Interviewer: The target is a TetR family bacterial regulatory protein from Alphaproteobacteria.

Target sequence: MTATAYDIATSRPDAAPEFSPRQQVVLQHALTLLVEGGEKALTTAGLARTASCSKESLYKWFGDRDGLLAAVVAFQASQVQFPSEAGATADAATFRAHVTAFVEALLGVLFSETSLALNRLSIGQSNTNSNRLGQLLLVRGKHMISARARAMLDSGRRHGLLKFDESEDAYQVLYGLAIRDVHIRLLLGETAGPAEKDLKSQAEVAVDRFYRLFGA

Starting minibinder: SPSEEDRRRFRRRARILRQGMRNAARSGALSEEYVEASKEMIRKFLARLTPEERRLFLRLFREVVERAGGSESDEELLRIIRELEEEDERRRRR

Computed backbone of the complex, before any changes:
């Protein structure tokens, strides 16, 4: 319980890195193993062997294999740089630019090769419903991004910059406007064309549409 | 000649490594310690490959990084790749 709440809090975009440089290299390698070979490819013994680190260090840093998997997902989620909230509500133009930067960062994580691969792995897991990776992606990734997005939107509403009833609903609309049908097409293996690779333009269009709905 | 599957697998690993280096730079974690640890893990991966596969991977890795452009983290990766290429060349002379 406390570890889950702590992990969510430690994914804040403007926080200092939660992992040391050595830990980040090891987690990046673990992420590569996971993407290439699924959950079975990621074991503490195998990681120690291929990353030239001791099993003792891995247990100390990440705990057992379930803890390692959780750390890999948290690490992947933490690599997205969301804009700082400082000064974001100074005026309407600044806040709109801030929302646009947030959406661009969101699309950057969702459309990344690694994120798509992890989501595909989770979707394709066994019908026995032991979908640990999927639960981690929802809790450690999506829940944290949603919480930050809702805080941003609530701040905009409090300053008279946006108008809506519930920030969760407003965020769900913003999310849908951002991803449209592009995310599912990429998950199914379509190659992104030039328009889908232009994340800034996509974010600008999404935010324009969002403001037509919720702008003050 | 190497299979298309081998080339796809190597390019994917190269892109993941490049993205990791870029993320480390953005987060302020790109240090001498990070660079040396990264080189060591790449060396271990290369040691599992045949000489022909090592040359192929290093060439594809360079292509991935050069196509992406000249960010600071990409320049660091090119230095790492050059070092690894030189190490591979020395192995071939022995």
């Amino acid at each position: 319980m406390t570890a889950t709440a702590y992990d969510i809090a430690t994914s804040r975009p403007d926080a200092a890195p939660e992992f040391s440089p050595r830990q980040q290299v090891v987690l990046q390698h673990a992420l590569t193993l996971l993407v290439e070979g699924g959950e079975k490819a990621l074991t503490t013994a195998g990681l120690a062997r291929t990353a030239s680190c001791s099993k003792e260090s891995l247990y100390k840093w990440f705990g057992d294999r379930d803890g390692l998997l959780a750390a890999v997902v948290a690490f992947q989620a933490s690599q997205v740089q969301f804009p700082s909230e400082a000064g974001a509500t100074a005026d309407a133009a600044t806040f709109r630019a801030h929302v646009t930067a947030f959406v661009e960062a969101l699309l950057g994580v969702l459309f990344s090769e690694t994120s798509l691969a992890l989501n595909r792995l989770s979707i394709g897991q066994s019908n026995t419903n032991s979908n640990r990776l999927g639960q981690l992606l929802l809790v450690r990734g999506k829940h944290m991004i949603s919480a930050r997005a809702r805080a941003m939107l609530d701040s905009g509403r409090r300053h008279g910059l946006l108008k809506f009833d519930e920030s969760e609903d407003a965020y769900q609309v913003l999310y849908g406007l951002a991803i449209r049908d592009v995310h599912i097409r990429l998950l199914l293996g379509e190659t992104a064309g030039p328009a889908e690779k232009d994340l800034k333009s996509q974010a600008e269009v999404a935010v324009d549409r969002f403001y037509r709905l919720f702008g003050a | 000649s190497p299979s298309e599957e081998d080339r796809r697998r190597f390019r994917r690993r190269a892109r993941i490594l490049r993205q990791g280096m870029r993320n480390a730079a953005r987060s302020g974690a790109l240090s001498e310690e990070y660079v040396e640890a990264s080189k060591e893990m790449i060396r271990k991966f290369l040691a599992r490959l045949t000489p022909e596969e090592r040359r192929l991977f290093l060439r594809l890795f360079r292509e991935v990084v050069e196509r992406a452009g000249g960010s600071e983290s990409d320049e660091e990766l090119l230095r790492i790749i050059r070092e690894l290429e030189e190490e591979d060349e020395r192995r071939r002379r022995r």

Designer: Every structure and binding change here comes from a model's prediction of the interface, not from measurement.

Interviewer: What does E33Y do in the binder's second helix?

Designer: Predicted affinity decreases sharply. E33 only grazes the target's R22, yet with tyrosine the model cannot place the binder reliably. That faint contact doesn't explain so large a loss.

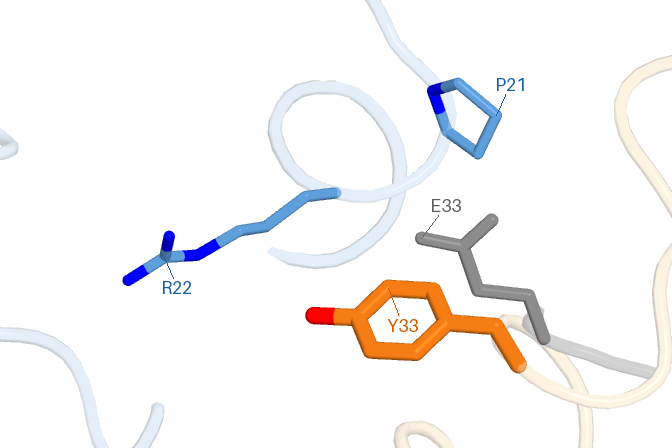
E33Y, with the old side chain gray, the new one orange, and target residues P21 and R22 blue. In every panel, a dashed line is a polar contact in that particular model; the discussion ignores those that don't recur across predictions.

Interviewer: And K44F, on the same helix?

Designer: This mutant is a poorer predicted binder. K44 lies against the target's T50 and S52, hydrogen bonding to S52 and the R49 backbone. The mutant's placement is uncertain, but phenylalanine cannot make those bonds, which may explain the loss.

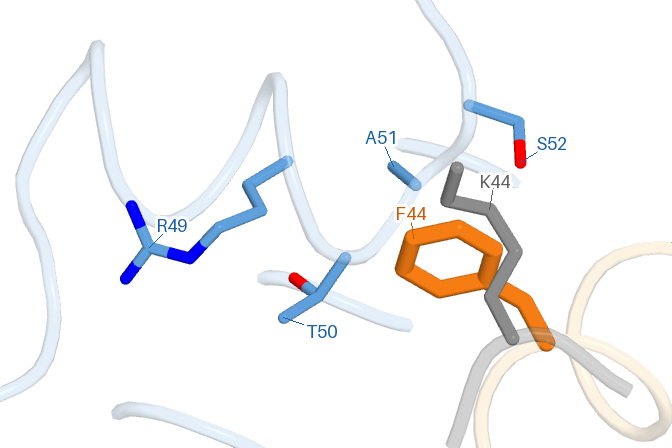
K44F with target residues R49, T50, A51 and S52.

Interviewer: What about Q19E, in the first helix?

Designer: The modelled interaction gets stronger, and this becomes the baseline. Q19 has no consistent partner, whereas E19 rests against the target's S112 and E113, hydrogen bonding to the E113 and T114 backbones and the T114 side chain. A carboxylate accepts hydrogen bonds well, which probably suits this site. Elsewhere, binder R15 gains packing on E113, while binder N23 loses its hydrogen bond to target Q79.

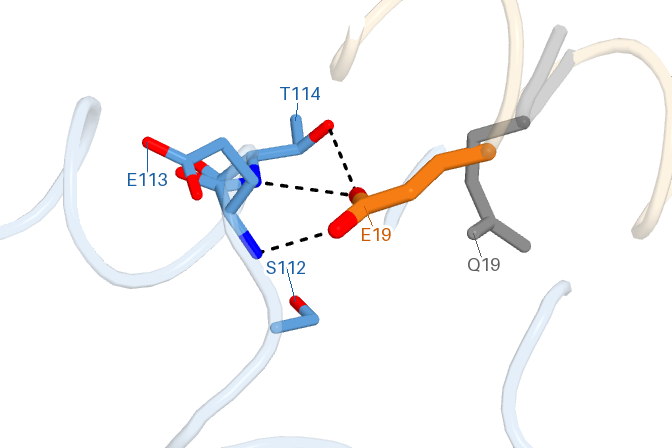
Q19E with target residues S112, E113 and T114.

Interviewer: How does R9L fare, earlier in that helix?

Designer: It is predicted to be damaging. R9 brushes the target's E36, while leucine finds no lasting contact. Losing a loose charge attraction may be the cost, even though binder N23 regains its bond to target Q79.

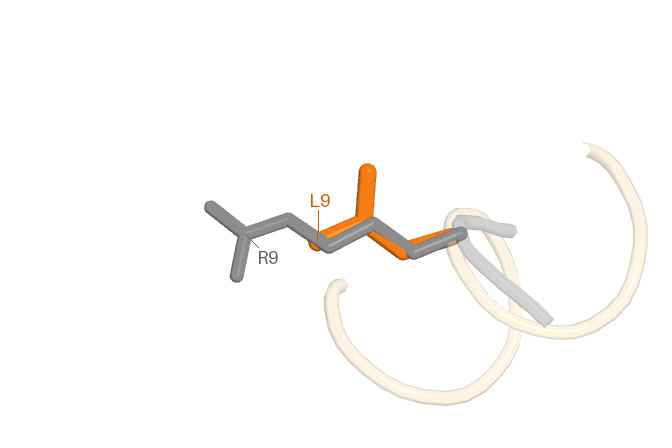
R9L, with no target residue close enough to draw.

Interviewer: What happens with I16L in the first helix and A29R in the following loop?

Designer: Predicted affinity increases, and both join the baseline. I16 contacts the target's V35, while L16 also reaches T32, E113 and T114. A29 hardly meets target Q24, but R29 lies against it and hydrogen bonds to both Q24 and Q79. Leucine's shape and arginine's polar reach could each help, but their contributions can't be separated.

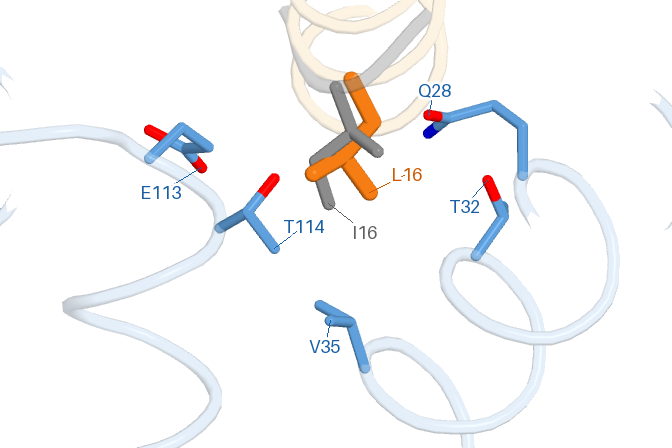
I16L with target residues Q28, T32, V35, E113 and T114.

Interviewer: And R15Y in the first helix, with S31I in the loop?

Designer: That mutant is a much poorer predicted binder. Y15 still leans on the target's E113 but lacks arginine's salt bridge, and binder L16 loses its E113 contact too. I31 sits against target P21, which serine only skims. The missing charge pair is a plausible cause, though either mutation could be responsible.

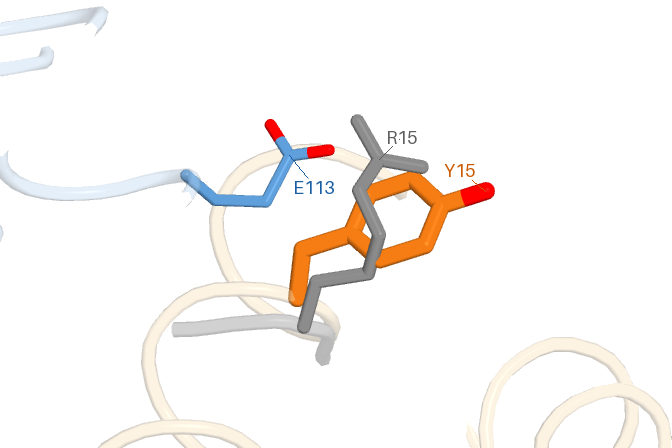
R15Y with target residue E113.

Interviewer: What does R13K do in the first helix?

Designer: The modelled interaction gets weaker. Lysine keeps the salt bridge to the target's E36 but loses arginine's packing against T32. Charge alone seems insufficient here, and the broader guanidinium group may let one residue serve both partners.

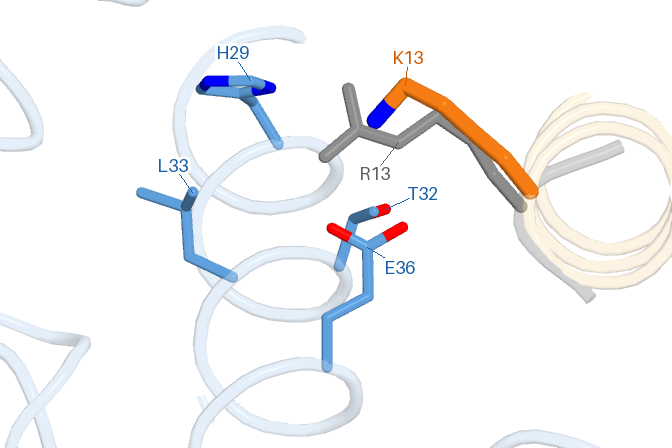
R13K with target residues H29, T32, L33 and E36.

Interviewer: How about L16R together with M41Q, one on each helix?

Designer: Predicted affinity falls steeply. R16 keeps the target's T32 but gives up V35, E113 and T114, and it pairs with E36 while binder R13 loses that salt bridge. Q41 retains methionine's contacts with target V25 and H29, loses A51, and hydrogen bonds to H29 and the T50 backbone. New polar bonds apparently don't replace nonpolar packing, though the blame can't be assigned to one position.

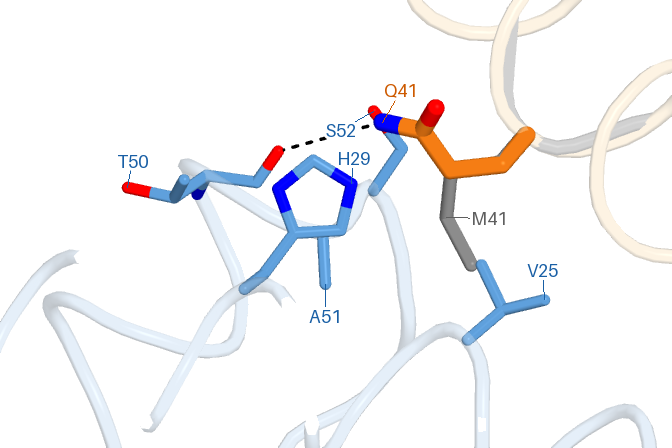
M41Q, with the old binder laid onto the new pose, and target residues V25, H29, T50, A51 and S52.

Interviewer: And N23R, in the first helix?

Designer: It is predicted to be very damaging. Like asparagine, arginine rests on the target's Q79, and it adds a hydrogen bond to Q76. However, binder L16 loses contact with target E113. The longer side chain may disturb the neighbouring fit, but the contacts don't account for the size of the drop.

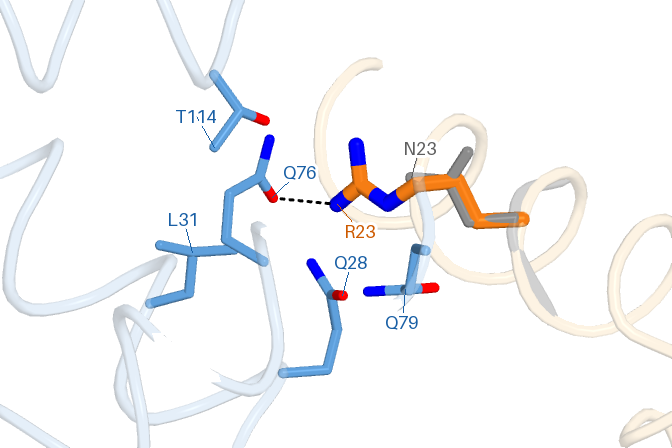
N23R with target residues Q28, L31, Q76, Q79 and T114.

Interviewer: What about N23Q?

Designer: This is a poorer predicted binder than the baseline. Glutamine keeps the packing on target Q79 and adds a hydrogen bond to it, while binder R12 and E19 also gain hydrogen bonds. The contacts don't explain the decline, and they show that extra bonds need not improve a prediction.

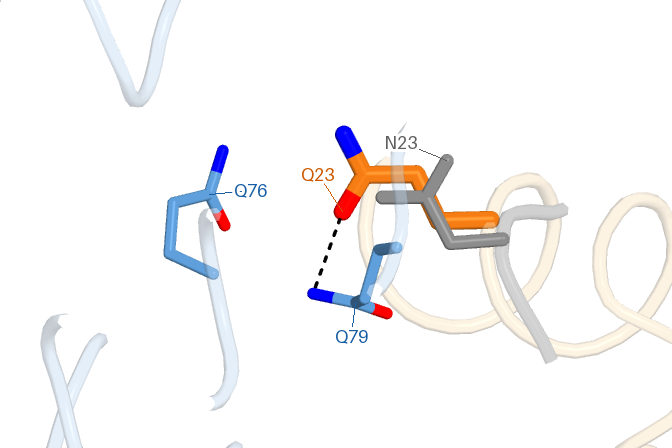
N23Q with target residues Q76 and Q79.

Interviewer: Back on the second helix, how does K44Y fare?

Designer: Predicted affinity decreases. In this baseline, lysine touches and hydrogen bonds to the target's S52, whereas tyrosine lies against T50 instead. Together with K44F, this suggests that a flexible, charged side chain suits this loop of the target better than an aromatic ring.

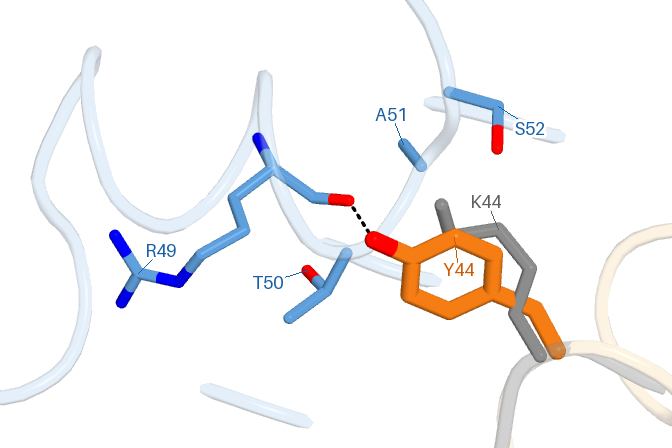
K44Y with target residues R49, T50, A51 and S52.

Interviewer: And S1G, at the binder's N terminus?

Designer: It is predicted to be tolerated, with essentially no change, so the baseline keeps serine. Neither residue makes a sustained contact with the target.

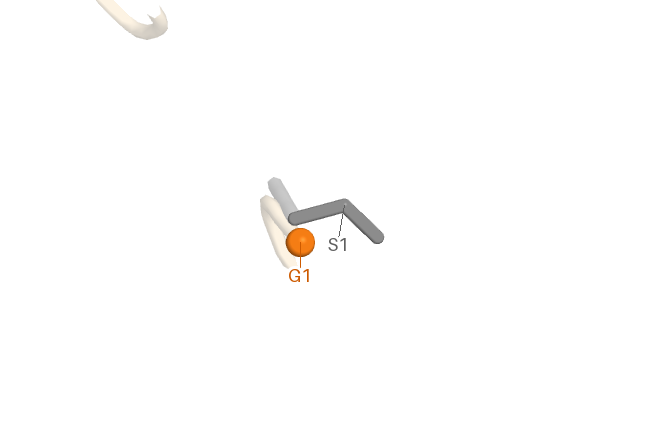
S1G, with no target residue close enough to draw.

Interviewer: What comes of pairing E19K with M41S?

Designer: The modelled interaction gets far weaker, and no dependable bound arrangement emerges. Lysine cannot accept the hydrogen bonds that E19 takes from the target's E113 and T114. Serine is probably too small and polar to cover target V25, H29 and A51 as methionine does. Either loss, or both, could matter.

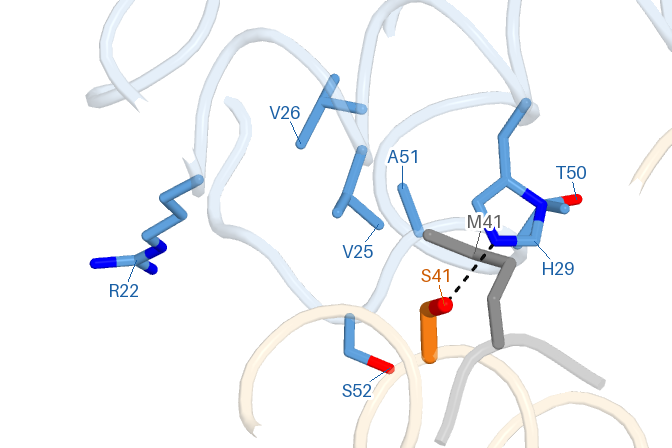
M41S with target residues R22, V25, V26, H29, T50, A51 and S52.

Interviewer: What does S27A do, near the end of the first helix?

Designer: It is predicted to be advantageous and enters the baseline. Both residues only graze the target's Q81, and binder E19 actually loses its packing on target S112 and E113, so the contacts offer no explanation. Alanine's greater preference for helices is one possibility.

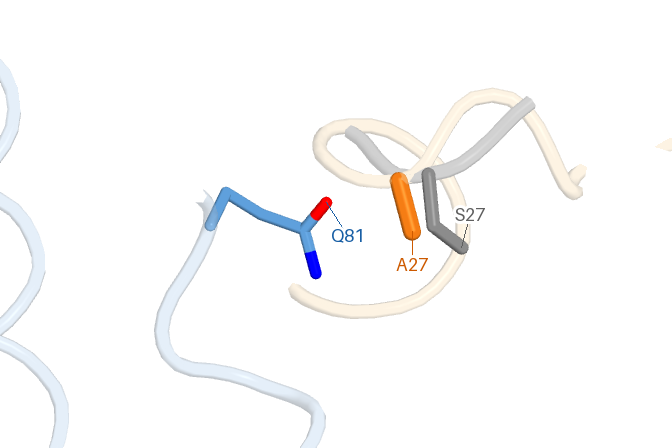
S27A with target residue Q81.

Interviewer: How about R48Q, in the second helix?

Designer: Predicted affinity stays about level, and the mutation isn't kept. R48 sits near the target's R49, another positive charge, and glutamine removes that pairing without finding a partner. Binder K44 gains contact with target T50, while binder R29 loses its bond to target Q79, so the effects may cancel.

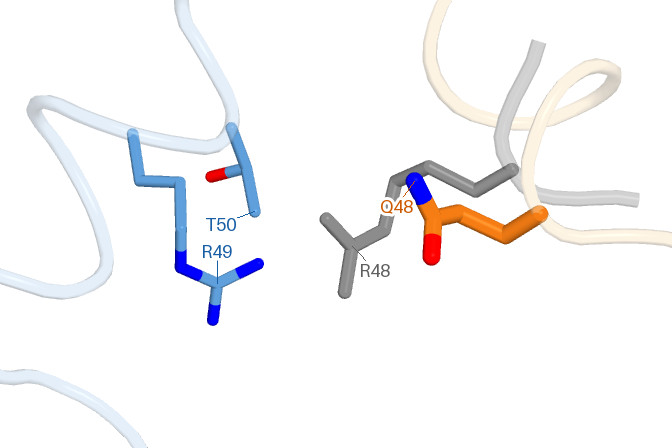
R48Q with target residues R49 and T50.

Interviewer: And S38Y, on the same helix?

Designer: The modelled interaction is about as strong as before, so the baseline stands. Serine scarcely reaches the target's V25, while tyrosine settles against V25 and Q28. Binder M41 loses contact with target A51, which may offset the added packing.

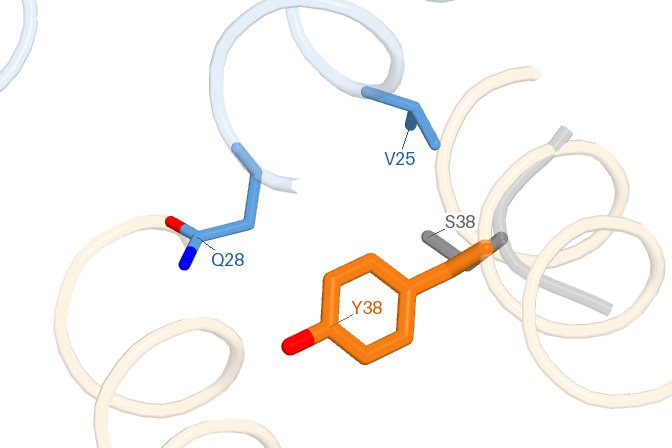
S38Y with target residues V25 and Q28.

Interviewer: What happens with N23E?

Designer: The mutant is a far poorer predicted binder. Glutamate rests on the target's Q79 as asparagine does, and binder L16 and E19 even gain packing, so the contacts leave this unexplained. Arginine, glutamine and glutamate differ in charge but are all longer than asparagine, which suggests that length matters here.

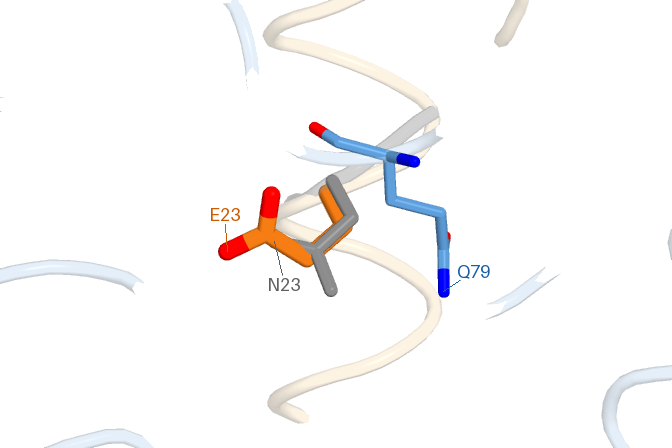
N23E with target residue Q79.

Interviewer: Which design comes out best overall?

Designer: The one carrying Q19E, I16L, A29R and S27A. It is a far better predicted binder than the start, and its interface is modelled with confidence.

Final sequence: SPSEEDRRRFRRRARLLREGMRNAARAGRLSEEYVEASKEMIRKFLARLTPEERRLFLRLFREVVERAGGSESDEELLRIIRELEEEDERRRRR

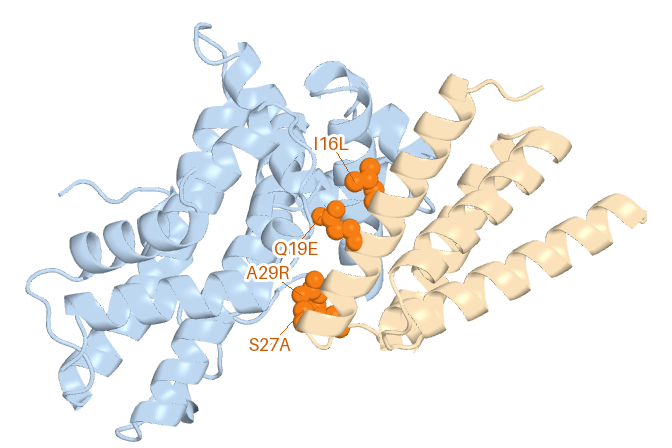
The final complex, with the target pale blue, the binder pale orange, and side chains that differ from the start as orange spheres.

Interviewer: So what does this target want from a binder?

Designer: On the first helix, the predictions favor arginines facing the target's acids: R13 with E36, and R12 and R15 with E113. Alongside them, they favor nonpolar L16 against target T32 and V35, E19 accepting hydrogen bonds from target T114, compact N23 against target Q79, and alanine at 27. In the loop, R29 reaches target Q24 and Q79, though its predicted benefit is seen only together with L16.

On the second helix, Y34, A37 and M41 cover the patch around target V25, with E33 beside target P21 and K44 beside target S52. The predictions disfavor tyrosine at 33, aromatic rings at 44, longer side chains at 23, and swapping arginine for leucine at 9 or lysine at 13. Less directly, the paired mutations argue against polar replacements at 16 and 41, reversing the charge at 19, and losing the salt bridge at 15.